# Substitutions in a minibinder against an Actinomycetes cysteine methyltransferase

The target was a cysteine methyltransferase from Actinomycetes, or possibly one domain of it.

Target sequence: MDREEYVERVLSLVERIPAGRVTTYGALAEAVGVGGPRQVGTVMATYGGPVPWWRVVHADGRLAHEEDDDAARQHHLGEGTPFRPSGKVDMKQAMWWPDVLSAEPGPLLP

Starting binder sequence: SQKMEVRRTIEEVANTSHPRLLPILALRLIMLAKKAESEEDFEEIEEVLRKMLKEFKTDPKIRPKMTDKLLEELEEMIDEAVEAWKSQ

Predicted starting complex, target first:
């Protein structure tokens, strides 16, 4: 899988995460089928701005980026994402698994 | 077919109501340009890509969502596809 295809695949999966749900760097890596969560993180750091980047979180429910925590929390509040009293995302309620039906390229328009 | 996929993707660019989808569509067009079967298809794809890149750099609704690195990498990918096409 070349670089353009890898980036396109990661971003397409992130775009499909429903509002109020989240996924993890590891789950995205598994859905793409090559590379690991660190490579997904690199894609998100460079290319993630246009897509719902706040819906990608750590496995324990920590938000992706401390310096963007306020913006990410505002997005989650507007979308109704469940949080634990600790301030982490409630992964039992919010976790969305991208590898079920979303691994194939297809039309983006509704 | 390749030509149908090119046409469909260009139409998605023109019709999208979600500007956040445009970088994904640009990446798809880059992949199609690398597989272009005719000069006419390649030139049409390049024209659309260059217009998209200009809009990413200048549109006030889109530009804040882009990093300088993203724009640099998209431009490099387009230039590489053009160079590869010319070397055939």

All structures were predicted, and every binding outcome was computed from them rather than measured.

1. Changing binder Leu21 to Thr raised predicted binding. In helix 2, leucine had rested against target Glu15 and Leu108. The smaller threonine kept only the Leu108 contact, while binder Ile24 now reached Glu15. A small polar residue may suit the surroundings of that carboxylate better than a bulky hydrocarbon. The mutant became the running best.

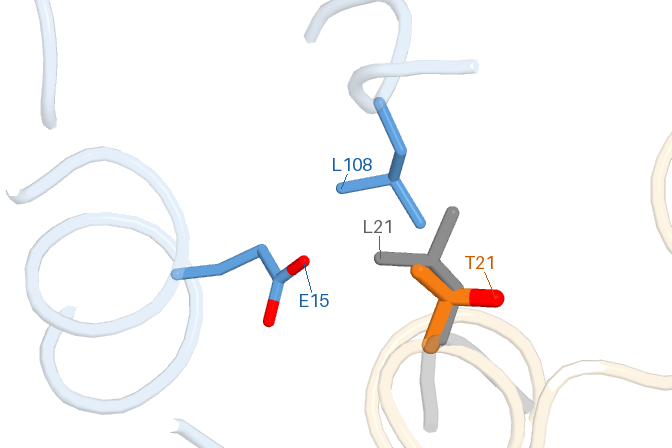
Binder Leu21 (gray) to Thr (orange), with target Glu15 and Leu108 in blue. The close-ups each come from a single predicted structure, whose polar contacts are dashed; the discussion ignores those that don't recur across predictions.

2. The substitution of binder Met31 to Ile left predicted affinity about the same. Both side chains lay against target Glu4, Glu5 and Glu8, suggesting that either hydrophobic shape could cover the carbon portions of these glutamates from helix 2. Methionine was retained.

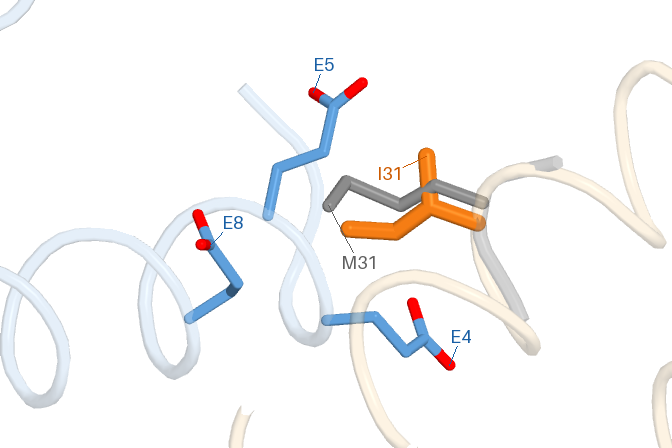
Binder Met31 to Ile, with target Glu4, Glu5 and Glu8.

3. By the model's reckoning, the Lys69 to Leu mutant was a far weaker binder than the running best. This helix 4 position still touched target Thr46, but binder Thr67 lost its hydrogen bond to the Thr46 backbone, and binder Lys65 and Leu70 parted from target Pro50 and Thr46, respectively. Some of these losses had been harmless in the previous mutant, so they did not fully explain the drop.

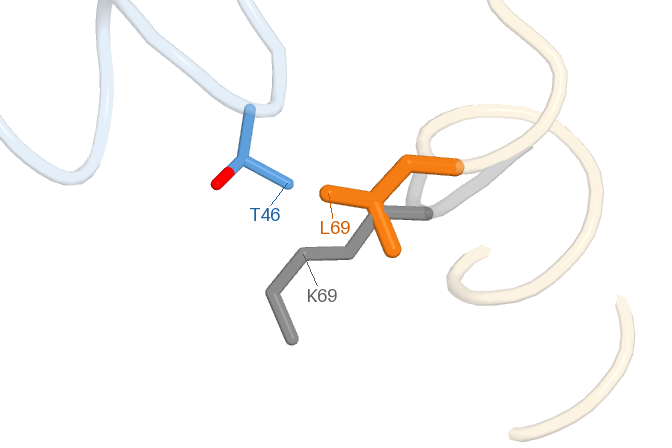
Binder Lys69 to Leu, with target Thr46.

4. With binder Glu11 changed to Leu, the modelled association with the target seemed to hold. Neither side chain made a lasting target contact from this position in helix 1, which probably explains why exchanging a charge for a hydrocarbon mattered little. The substitution was not kept.

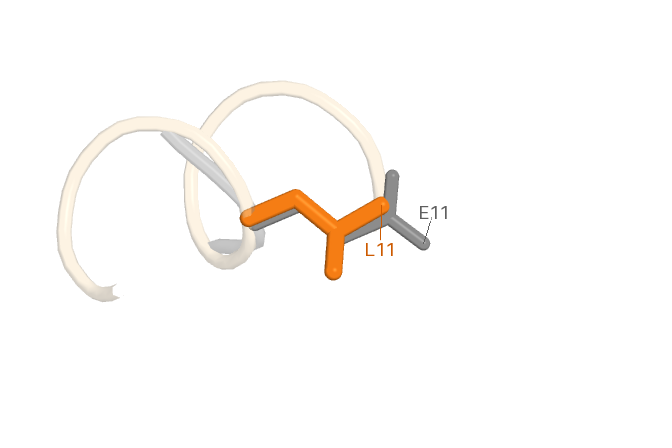
Binder Glu11 to Leu, with no target residue near enough to draw.

5. Changing binder Leu74 to Phe kept predicted binding steady. Leucine in helix 4 had touched target Tyr47, whereas the larger phenylalanine found no consistent partner. Binder Thr67 and Leu70 also lost their contacts with target Thr46. These interactions appeared dispensable here, but the ring offered no advantage and leucine stayed.

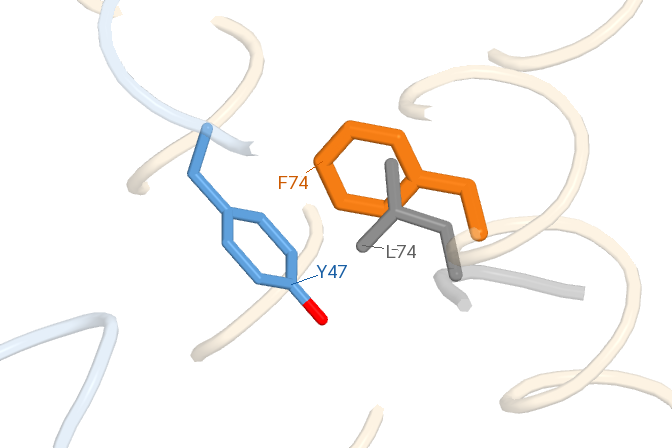
Binder Leu74 to Phe, with target Tyr47.

6. The substitution of binder Arg20 to His left computed affinity essentially unchanged. Arginine in helix 2 had formed a salt bridge with target Glu15 and leaned on target Pro50. Histidine gave up Pro50 but stayed against Glu15 and hydrogen-bonded to it, suggesting that the salt bridge was not essential. The running best stood.

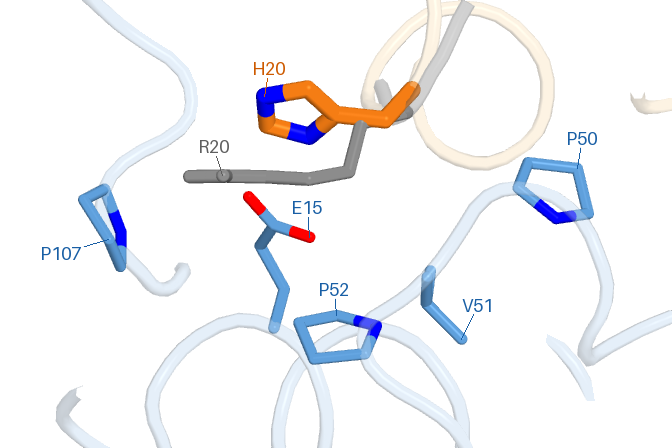
Binder Arg20 to His, with target Glu15, Pro50, Val51, Pro52 and Pro107.

7. The Arg20 to Gly mutant was predicted to be a stronger binder than the running best. The side-chain contacts with target Glu15 and Pro50 disappeared, and the glycine backbone instead hydrogen-bonded to the backbone of Pro50. Removing the side chain may have allowed a closer approach to this target loop than arginine or histidine permitted. Gly20 was carried forward with Thr21.

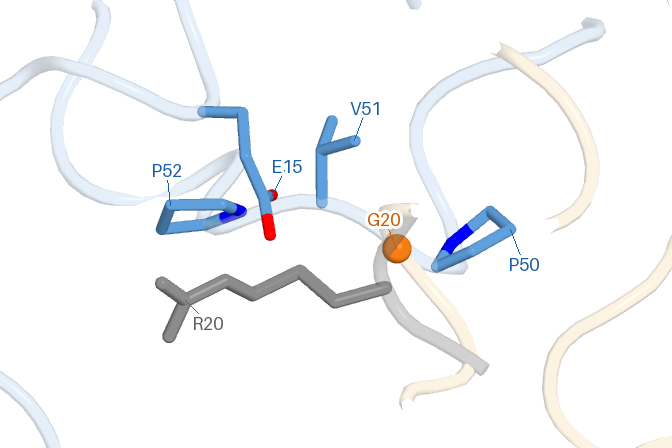
Binder Arg20 to Gly, with target Glu15, Pro50, Val51 and Pro52.

8. With binder Lys65 changed to Gly, the predicted association appeared to hold. The loop lysine had lain against target Pro50, while glycine only grazed target Gly49 and Pro50. Binder Thr67 and Leu70 again lost their contacts with target Thr46 at no evident cost. Lysine was retained.

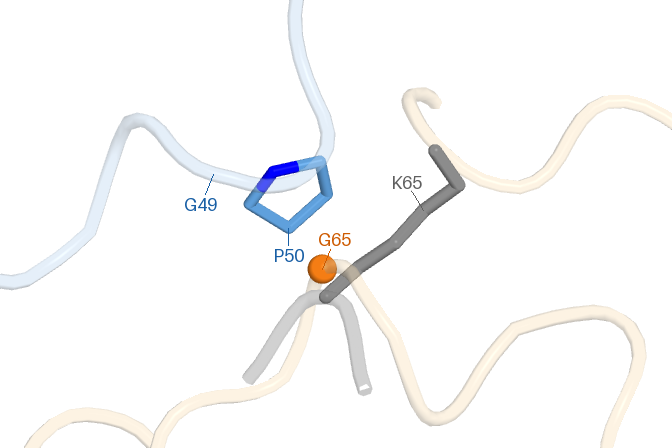
Binder Lys65 to Gly, with target Gly49 and Pro50.

9. Changing binder Ile24 to Met sharply lowered predicted binding. From helix 2, isoleucine had fitted against Glu8, Leu11 and Glu15 along a target helix. Methionine kept the latter two but exchanged Glu8 for target Ser12. Since both residues are hydrophobic, shape probably mattered, with the compact, branched isoleucine fitting better than a long, flexible chain.

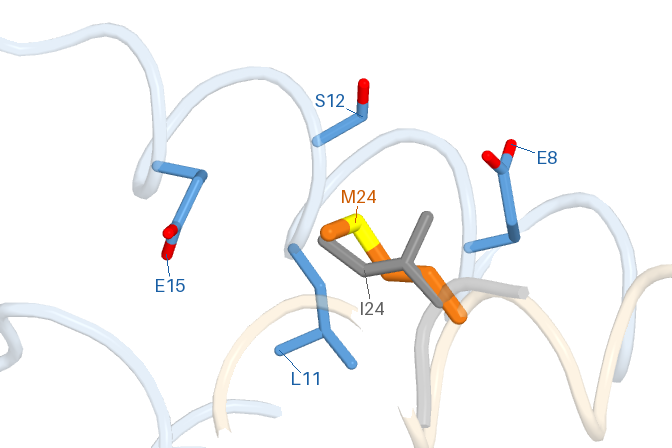
Binder Ile24 to Met, with target Glu8, Leu11, Ser12 and Glu15.

10. The substitution of binder Ile30 to Leu had little effect on expected affinity. Both isomers sat against target Glu4, and no other contacts changed. This helix 2 position apparently tolerated different branching in an aliphatic side chain of the same size. Isoleucine stayed.

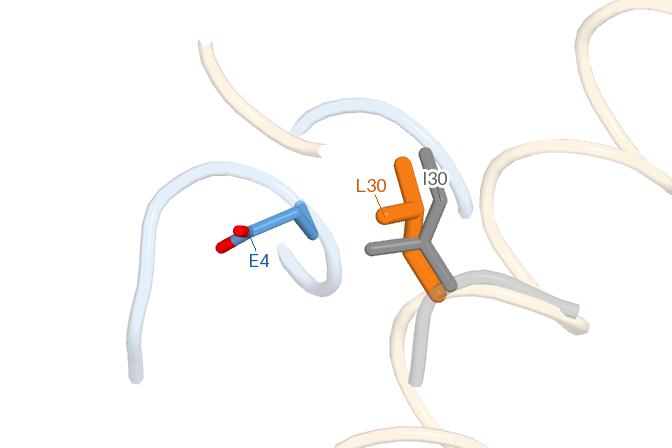
Binder Ile30 to Leu, with target Glu4.

11. As modelled, the His18 to Ser mutant bound about as well as the running best. The loop histidine had hydrogen-bonded to target Glu15, which the shorter serine scarcely reached. Binder Thr21 gained hydrogen bonds to Glu15 through its backbone and side chain, possibly compensating. The substitution was not adopted.

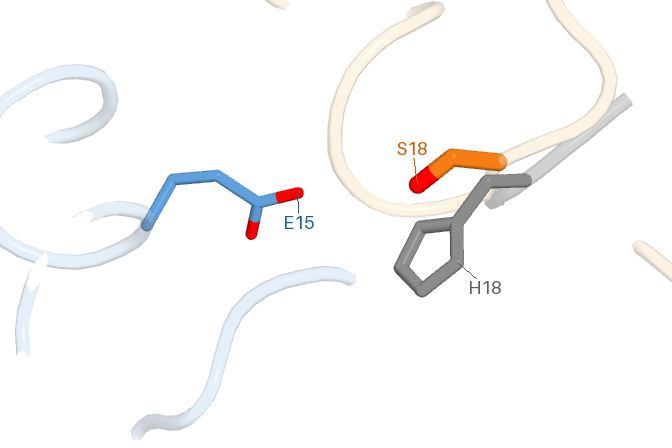
Binder His18 to Ser, with target Glu15.

12. With binder Glu73 changed to Ile, the computed association deteriorated. Glutamate in helix 4 had formed a salt bridge with target Arg3 and a hydrogen bond with target Tyr47. Isoleucine still lay against the tyrosine but could supply neither polar interaction, a likely cause of the decline. Contacts from binder Thr67 and Leu70 to target Thr46 were also lost.

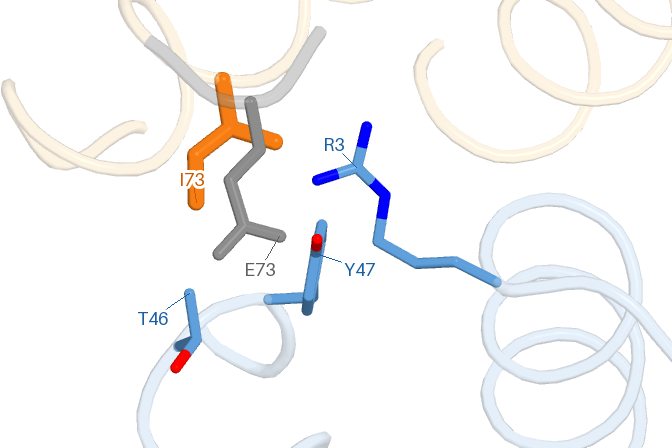
Binder Glu73 to Ile, with target Arg3, Thr46 and Tyr47.

13. Changing binder Ile30 to His greatly lowered predicted binding. Histidine remained against target Glu4 and even added a hydrogen bond to it, but binder Leu27, Leu70 and Met77 lost contact with target Glu4, Thr46 and Arg3, respectively. The polar ring may have disturbed a fit that both isoleucine and leucine supported.

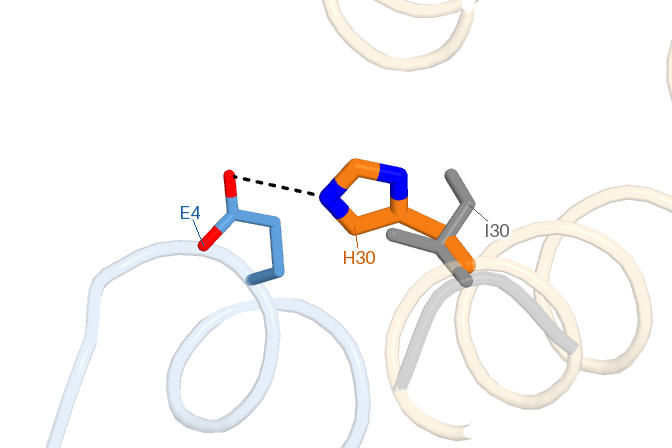
Binder Ile30 to His, with target Glu4.

14. The substitution of binder His18 to Pro reduced predicted affinity. Proline touched target Glu15 without hydrogen-bonding to it, although the backbones of binder Gly20 and Thr21 now did so. In the altered pose, binder Lys65 and Met66 left target Pro50, and binder Thr67 lost its bond to target Thr46. Since serine had been tolerated, proline's constraint on the loop was a likelier cause than the missing histidine.

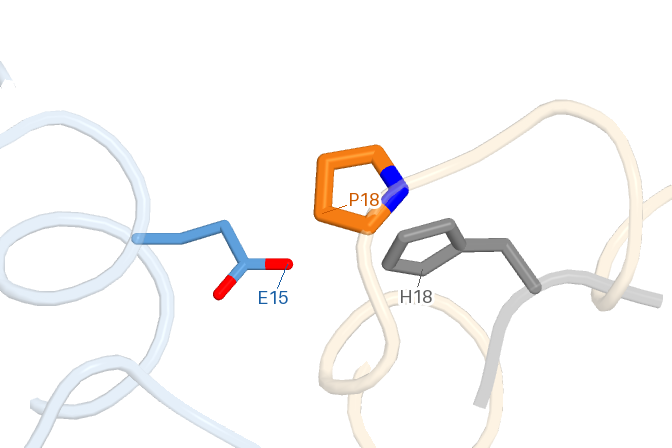
Binder His18 to Pro, with target Glu15 and the old binder laid onto the new pose.

15. By the model's estimate, the Ile24 to His mutant was a much weaker binder than the running best. The binder could not be placed reliably, so what became of the contacts with target Glu8, Leu11 and Glu15 was unknown. Together with the methionine result, this suggested that the site depended on isoleucine's compact hydrophobic shape.

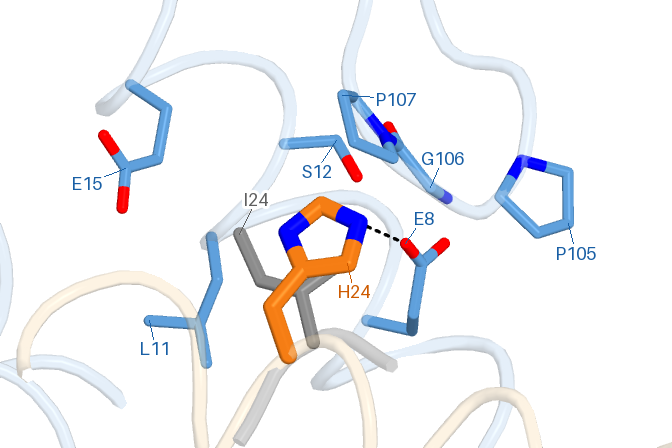
Binder Ile24 to His, with target residues including Glu8, Leu11, Ser12 and Glu15.

16. With binder Met77 changed to Lys, the modelled association weakened. Methionine in helix 4 had rested against target Arg3 and Glu4. Lysine gained a salt bridge with Glu4 but brought its positive charge close to Arg3. That repulsion, perhaps with the cost of partly burying a charge, may have outweighed the new pairing.

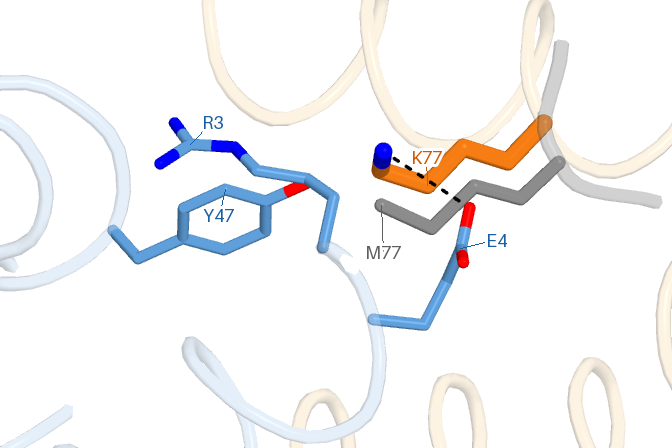
Binder Met77 to Lys, with target Arg3, Glu4 and Tyr47.

17. Changing binder Pro23 to Leu raised predicted binding. Proline in helix 2 had touched only target Pro50, whereas leucine spanned target Pro50 and Leu11, plausibly covering more hydrophobic surface. Binder Thr21 also gained backbone and side-chain hydrogen bonds to target Glu15, and binder Met77 reached target Tyr47. Leu23 joined Gly20 and Thr21 in the running best.

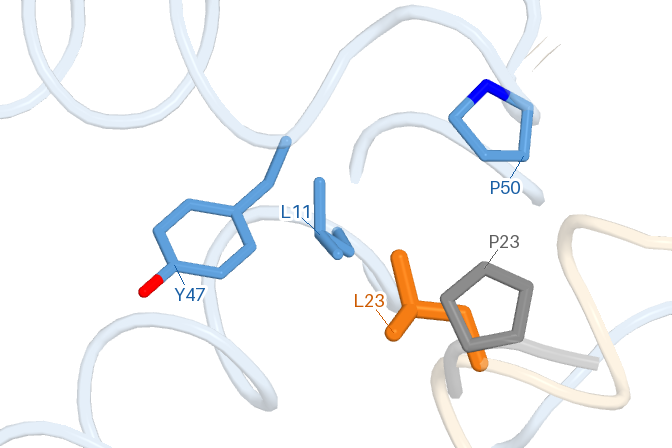
Binder Pro23 to Leu, with target Leu11, Tyr47 and Pro50.

18. The substitution of binder His18 to Glu left predicted affinity about where it was. In this background the histidine no longer held a persistent target contact, and glutamate made none either. Binder Thr21 lost its backbone hydrogen bond to target Glu15 without apparent penalty. Histidine was retained.

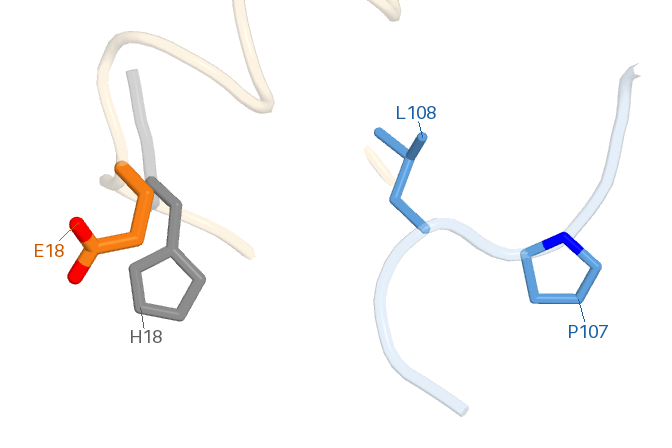
Binder His18 to Glu, with target Pro107 and Leu108.

The best design overall combined Arg20 to Gly, Leu21 to Thr and Pro23 to Leu. It was predicted to bind far better than the starting design, and its interface was modelled with confidence.

Final binder sequence: SQKMEVRRTIEEVANTSHPGTLLILALRLIMLAKKAESEEDFEEIEEVLRKMLKEFKTDPKIRPKMTDKLLEELEEMIDEAVEAWKSQ

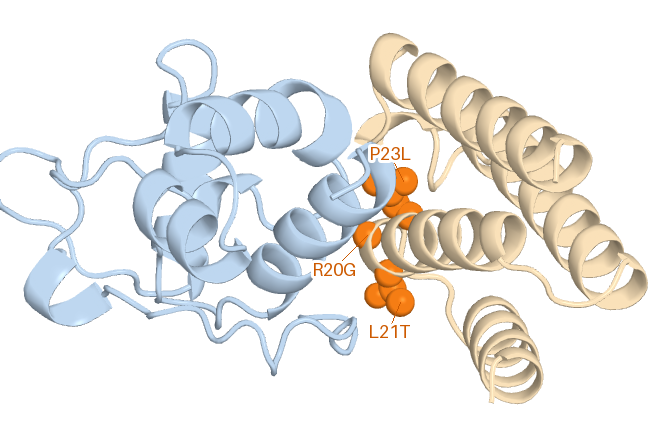
The final complex, with the target in pale blue, the binder in pale orange and the side chains that differ from the start as orange spheres.

The predictions favored a binder whose helix 2 fitted closely against the target helix bearing Glu4 to Glu15 and the target loop at Pro50. The preferred binder residues were glycine at 20 for a backbone hydrogen bond, small polar threonine at 21, hydrophobic leucine at 23 and branched isoleucine at 24. Position 30 accepted isoleucine or leucine, and 31 methionine or isoleucine. Binder Leu27 added packing, while binder Arg28 and Lys34 paired with target carboxylates, although these three were never varied. In helix 4, the predictions favored lysine at 69 beside target Thr46, glutamate at 73 to hydrogen-bond with target Tyr47, and uncharged methionine at 77 across target Arg3 and Glu4.

On the binder, the predictions argued against methionine or histidine at 24, histidine at 30, proline at 18, leucine at 69, isoleucine at 73 and a positive charge at 77. They tended to favor close fit over an added hydrogen bond or salt bridge that disturbed packing or brought like charges together.